The target is a ribbon-helix-helix protein of the CopG family from Archaea; the sequence shown may be one domain of it. The binder is a nanobody (VHH) of 126 residues.

Target sequence: MAEGVIARVSKDIKKDIEFFAREEQTDKSQIIRELLAVGVKQKRLGYALDGYGKHELSLGKAAEMARLPLADFMEQAAKKGIPLTYSKNDLMRDFSAAG

Starting nanobody: EVQLVESGGGLVQPGGSLRLSCAASGRTSRDYAMAWFRQAPGQEREFVAGIIWRIRMKLYADSVRGRFTNSRDNSKNTLYLQMNSLRAEDTAVYYCAAIRISALGRGSPAERIAYWGQGTLVTVSS

Predicted starting complex, target first:
Amino acid sequence: MAEGVIARVSKDIKKDIEFFAREEQTDKSQIIRELLAVGVKQKRLGYALDGYGKHELSLGKAAEMARLPLADFMEQAAKKGIPLTYSKNDLMRDFSAAG
Amino acid sequence: EVQLVESGGGLVQPGGSLRLSCAASGRTSRDYAMAWFRQAPGQEREFVAGIIWRIRMKLYADSVRGRFTNSRDNSKNTLYLQMNSLRAEDTAVYYCAAIRISALGRGSPAERIAYWGQGTLVTVSS
Repeated sequence: MAEGVIARVSKDIKKDIEFFAREEQTDKSQIIRELLAVGVKQKRLGYALDGYGKHELSLGKAAEMARLPLADFMEQAAKKGIPLTYSKNDLMRDFSAAG
Repeated sequence: EVQLVESGGGLVQPGGSLRLSCAASGRTSRDYAMAWFRQAPGQEREFVAGIIWRIRMKLYADSVRGRFTNSRDNSKNTLYLQMNSLRAEDTAVYYCAAIRISALGRGSPAERIAYWGQGTLVTVSS
């Protein structure tokens, strides 16, 4: 079930939405849905990286906040130069817990 | 499914060097953390070195730091362990192991599967 949201946007954003709707032969609502999906994903990643970097979120909780698999989140943190607190003891533990 | 085949073990004198290889199946190795473990007779298997290539992380046991180097050739999907300044205490069967990166840090139960090779024997003796 879809839910509705409403926002007023700048003239430039409206023009861009209209441009891509025409270029992709689709309606404005489809372009908006696509853009919001990308924007929300980036927003969650930003919050997760910030919280992790400030030691406010554990690695697992940060990955959950970002809605990313742990490996993908670790890669994003490494790209941003955020130190990962994953240690050799953590790796040993993960291998020991595996079946 | 991941299959791991170790090679490169053998007899070497103290102070010598060996390079172990672990050939991994498929191109999914970048989705795995990989590690070397070793087991001497009558002892528990112990961690030696690990690599999480995707995030450029290399980890070493204190007993081998500075002597062993873990590396990877992505084109051959092969993990290497360069062992220098070998000591009698390094004598063991060395195992290559892999675990999905998604299983790290308490991943889902369905992803908590580690794959192990059959091992390669390293003997350091006079």

Every structure and every outcome reported here was calculated, and none was measured in an experiment. Numbering runs sequentially along each chain, not by an antibody scheme.

The site on the target combined helical and loop residues. Its helices offered a nonpolar surface (L70, A71, M74, A78, L91, M92, F95) bordered by the acids D72, E75, D90 and D94. Its loops added L84, Y86 and S87 on one side and A98 and G99 at the chain's end, while K88 supplied a positive charge.

In the starting model, the binder's A35, F37, A97, I99 and A114 gathered around the target's F95. F47 covered K88, L91 and M92. In CDR2, R54 formed salt bridges with D72 and E75, I52 and M57 rested against Y86, I55 lay on M74 and E75, and L59 covered S87, K88 and L91. Just beyond CDR2, D62 paired with K88. In CDR3, I101 touched A71, L104 touched D94, and the backbones of G105 and R112 hydrogen-bonded to D94 and G99. This was the first working design; each variant below was compared with the working design of its moment.

## S102T

The swap at S102, in CDR3, left computed binding about level, and the working design stayed as it was. S102 had no steady contact with the target, and neither did T102. Both side chains are small and carry a hydroxyl, so a change this mild, made away from the target, probably had little to act on. The binder's L59 also picked up a contact with Y86, without a visible benefit.

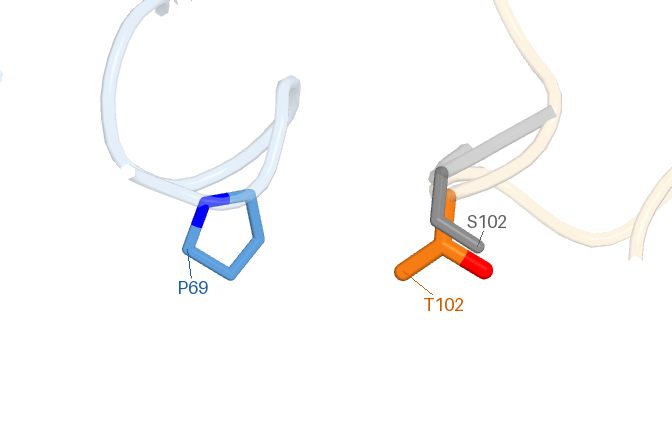
Close-up of S102T, with the old side chain in gray, the new one in orange and the target's P69 in blue. The close-ups each come from a single predicted structure, whose polar contacts are dashed; the description keeps to bonds found in a majority of the models.

## L59F/G105L

This variant joined a swap in CDR2 to one in CDR3. It ranked better than the working design and replaced it. L59 had covered the target's S87, K88 and L91; F59 kept all three and added Y86. G105 had offered only a backbone hydrogen bond to D94. L105 kept that bond and brought a side chain that reached the target's L59 and Y86. F47 lost its contact with K88. The added nonpolar and aromatic surface near Y86 may account for the gain, but the two swaps came together, so neither can be credited alone.

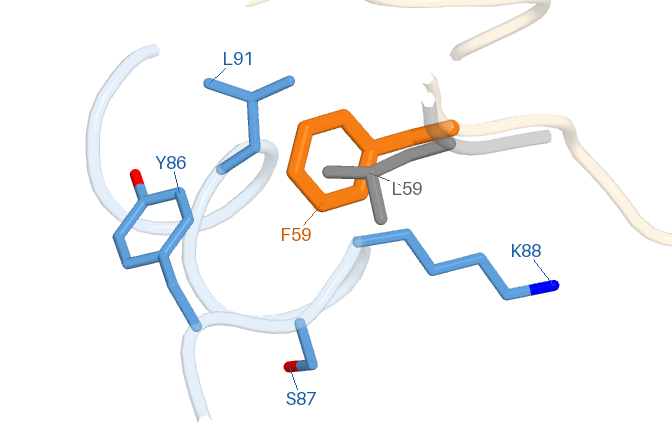
Close-up of L59F beside the target's Y86, S87, K88 and L91.

## R54S

The swap at R54, in CDR2, was predicted to weaken binding by a large margin, and it was dropped. R54 had formed salt bridges with the target's D72 and E75 while lying against A71 and E75. The model could not place S54 with any certainty, so there are no new contacts to compare. Serine is short and uncharged, and it probably replaced neither the charge pairing nor the nonpolar contact.

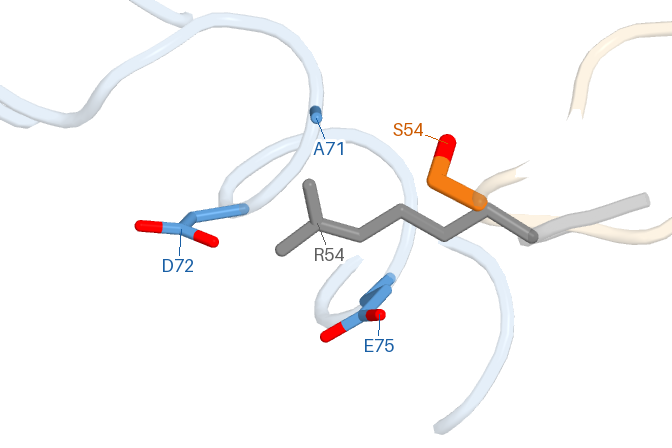
Close-up of R54S beside the target's A71, D72 and E75.

## F59W

With tryptophan in place of F59, computed binding was about unchanged, and F59 was kept. W59 still covered the target's Y86, S87, K88 and L91, and its side chain added a hydrogen bond to the backbone of Y86. F47 also regained K88. The preserved aromatic packing fits the level result; the additional contacts brought no predicted advantage.

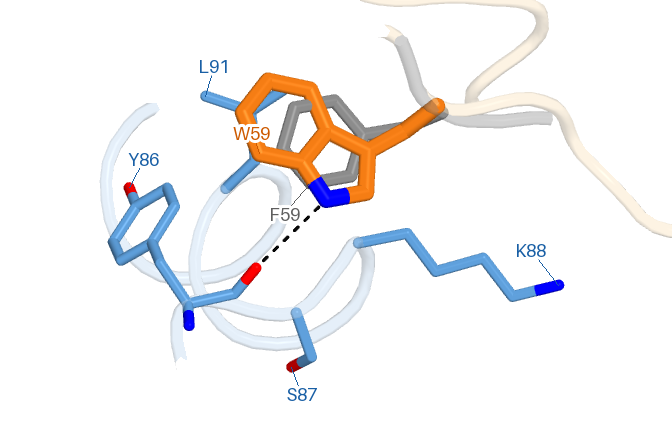
Close-up of F59W beside the target's Y86, S87, K88 and L91.

## R54Y

Computed binding went down sharply when R54 became tyrosine, and the swap was not carried forward. The arginine's salt bridges with D72 and E75, and its packing on A71 and E75, were again what stood to be lost. Y54 had no dependable placement in the model. Tyrosine has size but no positive charge to offer the two acids, which may be part of the problem, though without a settled pose the cause remains open.

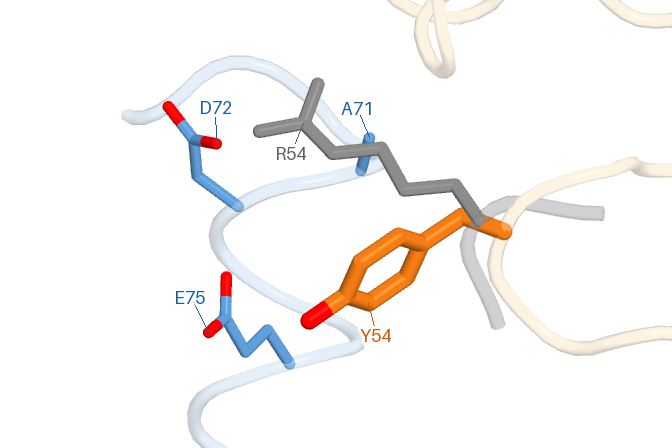
Close-up of R54Y beside the target's A71, D72 and E75.

## I52P/L104I

This variant paired a CDR2 swap with a CDR3 swap, and it ranked far worse than the working design, which was retained. I52 had rested on the target's Y86, and L104 on Y86 and D94. Neither P52 nor I104 could be placed reliably. Proline restricts the backbone, so it may have disturbed CDR2, but the variant does not show how much of the loss belongs to either swap.

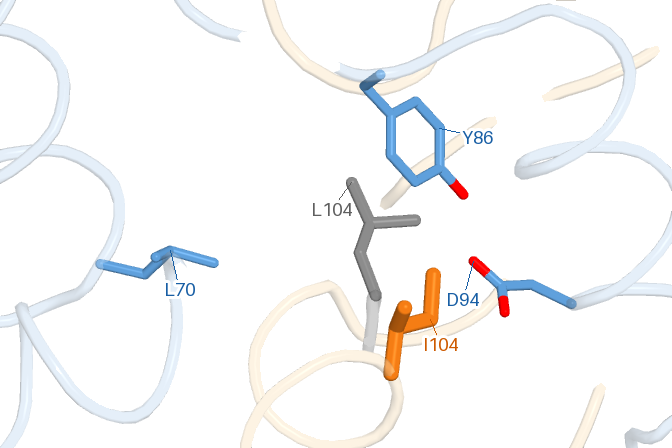
Close-up of L104I beside the target's L70, Y86 and D94.

## F59Y

Tyrosine at position 59 ranked about level with F59, so the working design did not change. Y59 held the same four target residues, Y86, S87, K88 and L91, and its side chain hydrogen-bonded to the backbone of Y86. As with tryptophan, an aromatic ring kept the packing, and the extra hydrogen bond did not register as a gain.

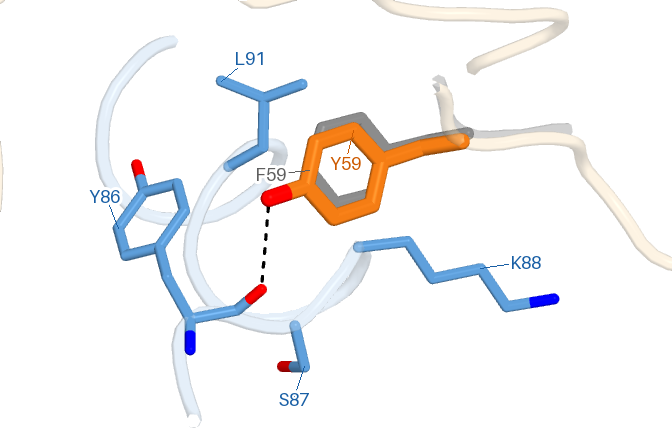
Close-up of F59Y beside the target's Y86, S87, K88 and L91.

## I113L

The swap at I113, late in CDR3, made no real difference to computed binding, and I113 stayed. This residue only grazed the target's A98 and G99, and L113 did the same. Isoleucine and leucine are alike in size and polarity, so an even result at the edge of the interface is unsurprising.

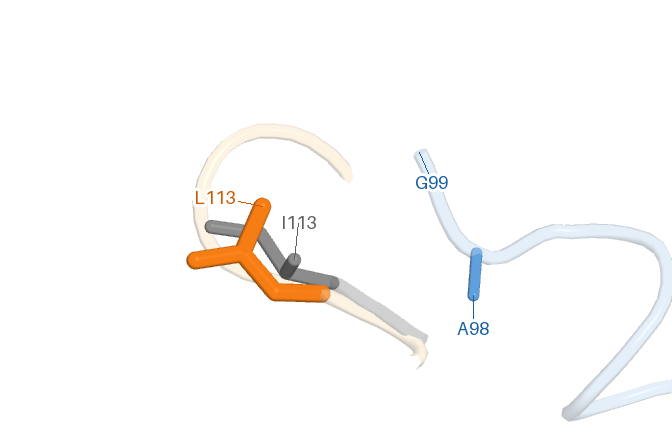
Close-up of I113L beside the target's A98 and G99.

## F59D/R112S

Here a CDR2 swap came with one in CDR3. The variant was predicted to weaken binding severely, and neither swap was kept. F59 had covered Y86, S87, K88 and L91, while R112 had joined its backbone to that of the target's G99. The model gave no trustworthy position for D59 or S112. Placing a charged side chain where an aromatic one had packed is a likely source of harm, but this variant alone cannot separate it from the change at R112.

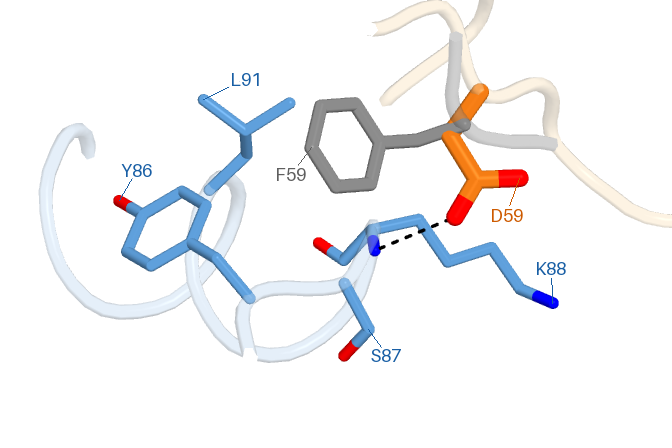
Close-up of F59D beside the target's Y86, S87, K88 and L91.

## A98M

Replacing A98, in CDR3, with methionine left the ranking about where it was, and the working design stood. A98 came only marginally near the target's F95, and M98 came no closer in any meaningful way. Methionine is much the larger side chain, but its added nonpolar surface apparently found little of the target to cover.

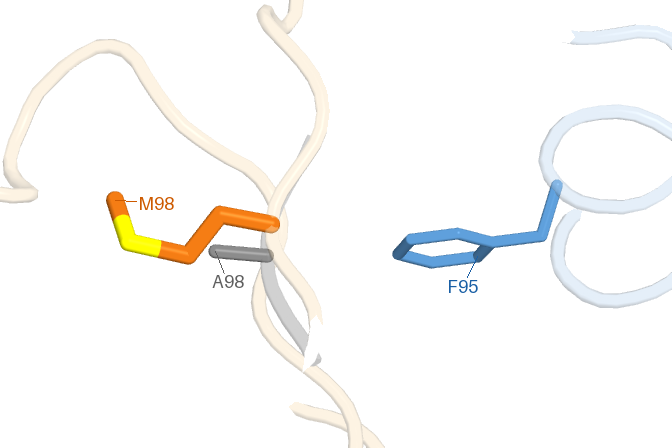
Close-up of A98M beside the target's F95.

## A33I

The swap at A33, in CDR1, ranked better, and I33 became part of the working design. A33 had made only slight contact with the target's L91 and F95. I33 packed firmly on Y86 and L91, and the larger nonpolar side chain probably buried more of that surface. CDR3 shifted as well: I101 gained M74, L104 exchanged D94 for L84, and L105 exchanged the target's L59 for G60. In CDR2, I55 let go of E75.

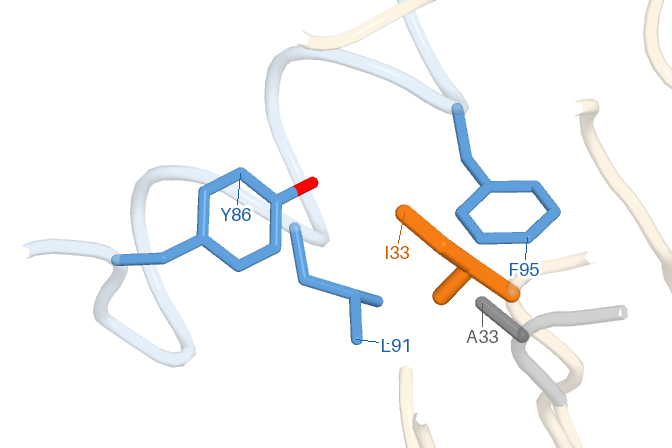
Close-up of A33I beside the target's Y86, L91 and F95.

## I55L

With leucine at position 55, in CDR2, the variant ranked worse, and I55 was retained. I55 had packed on the target's M74, A78 and L84. L55 held M74 and touched E75, but gave up A78 and L84, and the binder's L104 lost L84 too. The two side chains match in size and polarity, so the difference probably lies in their shape, with isoleucine better suited to this nonpolar pocket.

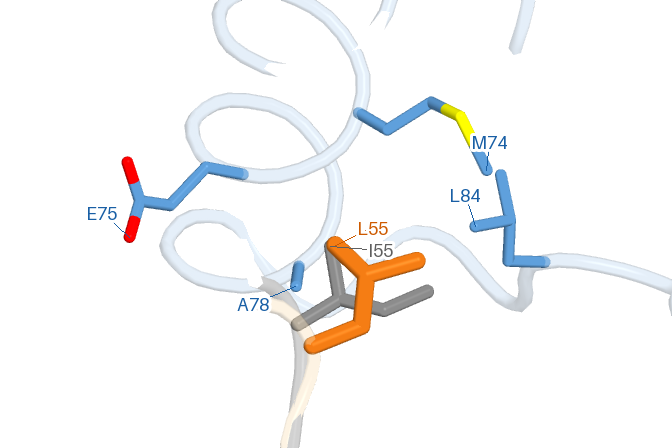
Close-up of I55L beside the target's M74, E75, A78 and L84.

## F59D

Tested by itself on the working design that now carried I33, aspartate at position 59 sent computed binding down by a large margin. F59 was kept. This time D59 had a modelled position: its side chain hydrogen-bonded to the backbone of K88 and it packed on K88, but contact with Y86, S87 and L91 was gone. Nearby, I33 lost L91 and the backbone of Y60 lost its hydrogen bond to K88. R106 gained a salt bridge with D90, which did not make up the difference. A small charged side chain cannot replace the nonpolar cover of an aromatic ring, even beside a lysine. The result also shows that this swap is enough to cause a large predicted loss without any change at R112.

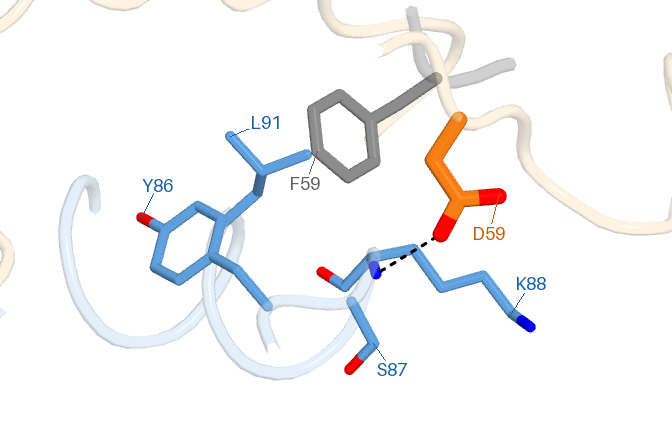
Close-up of F59D, made as a single swap, beside the target's Y86, S87, K88 and L91.

## D31I/A97I

This variant changed one residue in CDR1 and one in CDR3. It ranked far worse, and both original residues stayed. D31 had only skimmed the target's A71, whereas A97 had packed on F95. Neither I31 nor I97 settled into a reliable position. Isoleucine is much bulkier than alanine and may have been too large beside F95, but the share of each swap is unknown.

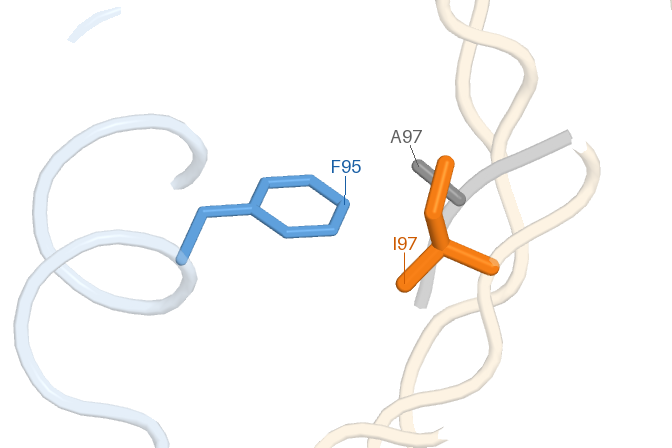
Close-up of A97I beside the target's F95.

## R54V

Valine at position 54 was predicted to strengthen binding, and it entered the working design. R54 had bridged D72 and E75 and touched A71. V54 gave up both salt bridges and packed on A71 and E75 instead. Meanwhile R30, in CDR1, gained a salt bridge with D72, and L104 and L105 both reached the target's L59, while I101 lost M74. A compact nonpolar side chain probably suits the ground beside A71, with R30 still answering the acidic charge. Serine and tyrosine had been tried before I33 was present, so the comparison among the three is not perfectly matched.

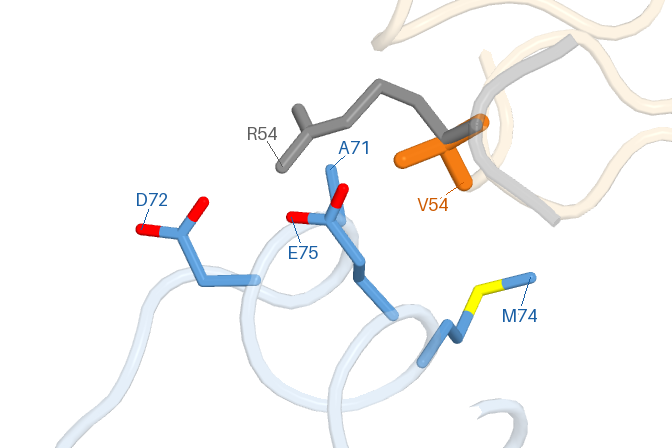
Close-up of R54V beside the target's A71, D72, M74 and E75.

## L104V

The swap at L104, in CDR3, ranked worse than the working design, and leucine was kept. L104 had packed on the target's L59, M74 and Y86; V104 touched only D94. Its neighbors rearranged, with I101 trading A71 for M74 and L105 trading L70 for M74 and L84. Valine is shorter than leucine and probably could not cover the same nonpolar surface.

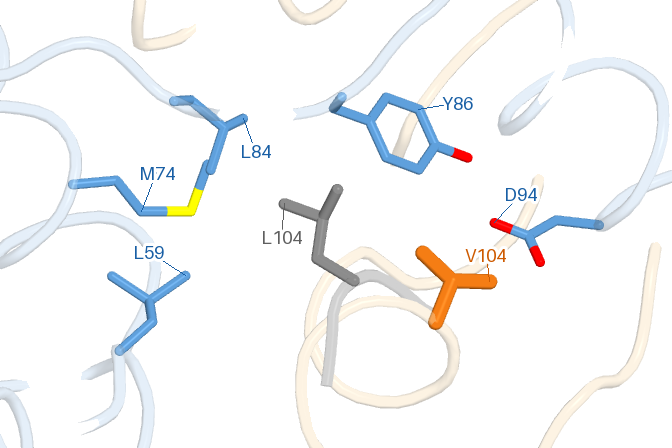
Close-up of L104V beside the target's L59, M74, L84, Y86 and D94.

## Final design

The best design overall was the working design with V54. It carried L59F, G105L, A33I and R54V, and it ranked far better than the starting nanobody.

Final nanobody: EVQLVESGGGLVQPGGSLRLSCAASGRTSRDYIMAWFRQAPGQEREFVAGIIWVIRMKFYADSVRGRFTNSRDNSKNTLYLQMNSLRAEDTAVYYCAAIRISALLRGSPAERIAYWGQGTLVTVSS

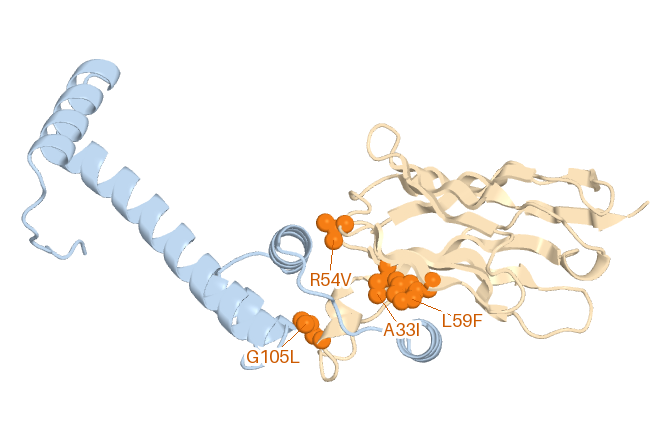
The whole final complex, with the target in pale blue, the binder in pale orange and the side chains that differ from the start as orange spheres.

## What this target wants from a binder

The predictions favor a broad nonpolar interface with charges placed around it. Position 59 should be aromatic: phenylalanine, tyrosine and tryptophan ranked about level over Y86, S87, K88 and L91, while aspartate was strongly disfavored. Position 33 benefits from isoleucine, which reaches Y86 and L91. Isoleucine at 55 and leucine at 104 each ranked above the close relative tested alone, so shape and length matter there. Leucine at 105 arrived with F59, and its own value remains unproven.

At position 54, valine did best beside A71 and E75, and serine and tyrosine did badly. Charge can come from elsewhere: in the final model R30 pairs with D72 and E75, R106 with D90 and D94, and D62 with K88, although none of these three was tested by a swap. Around F95, small A35 and A97 sit with F37 and I99; adding bulk at 97 looks risky, though it was tried only together with D31I. Proline at 52 carries a similar caution, having been tried only with L104I. Swaps at 98, 102 and 113, where contact is slight or absent, offered little to gain.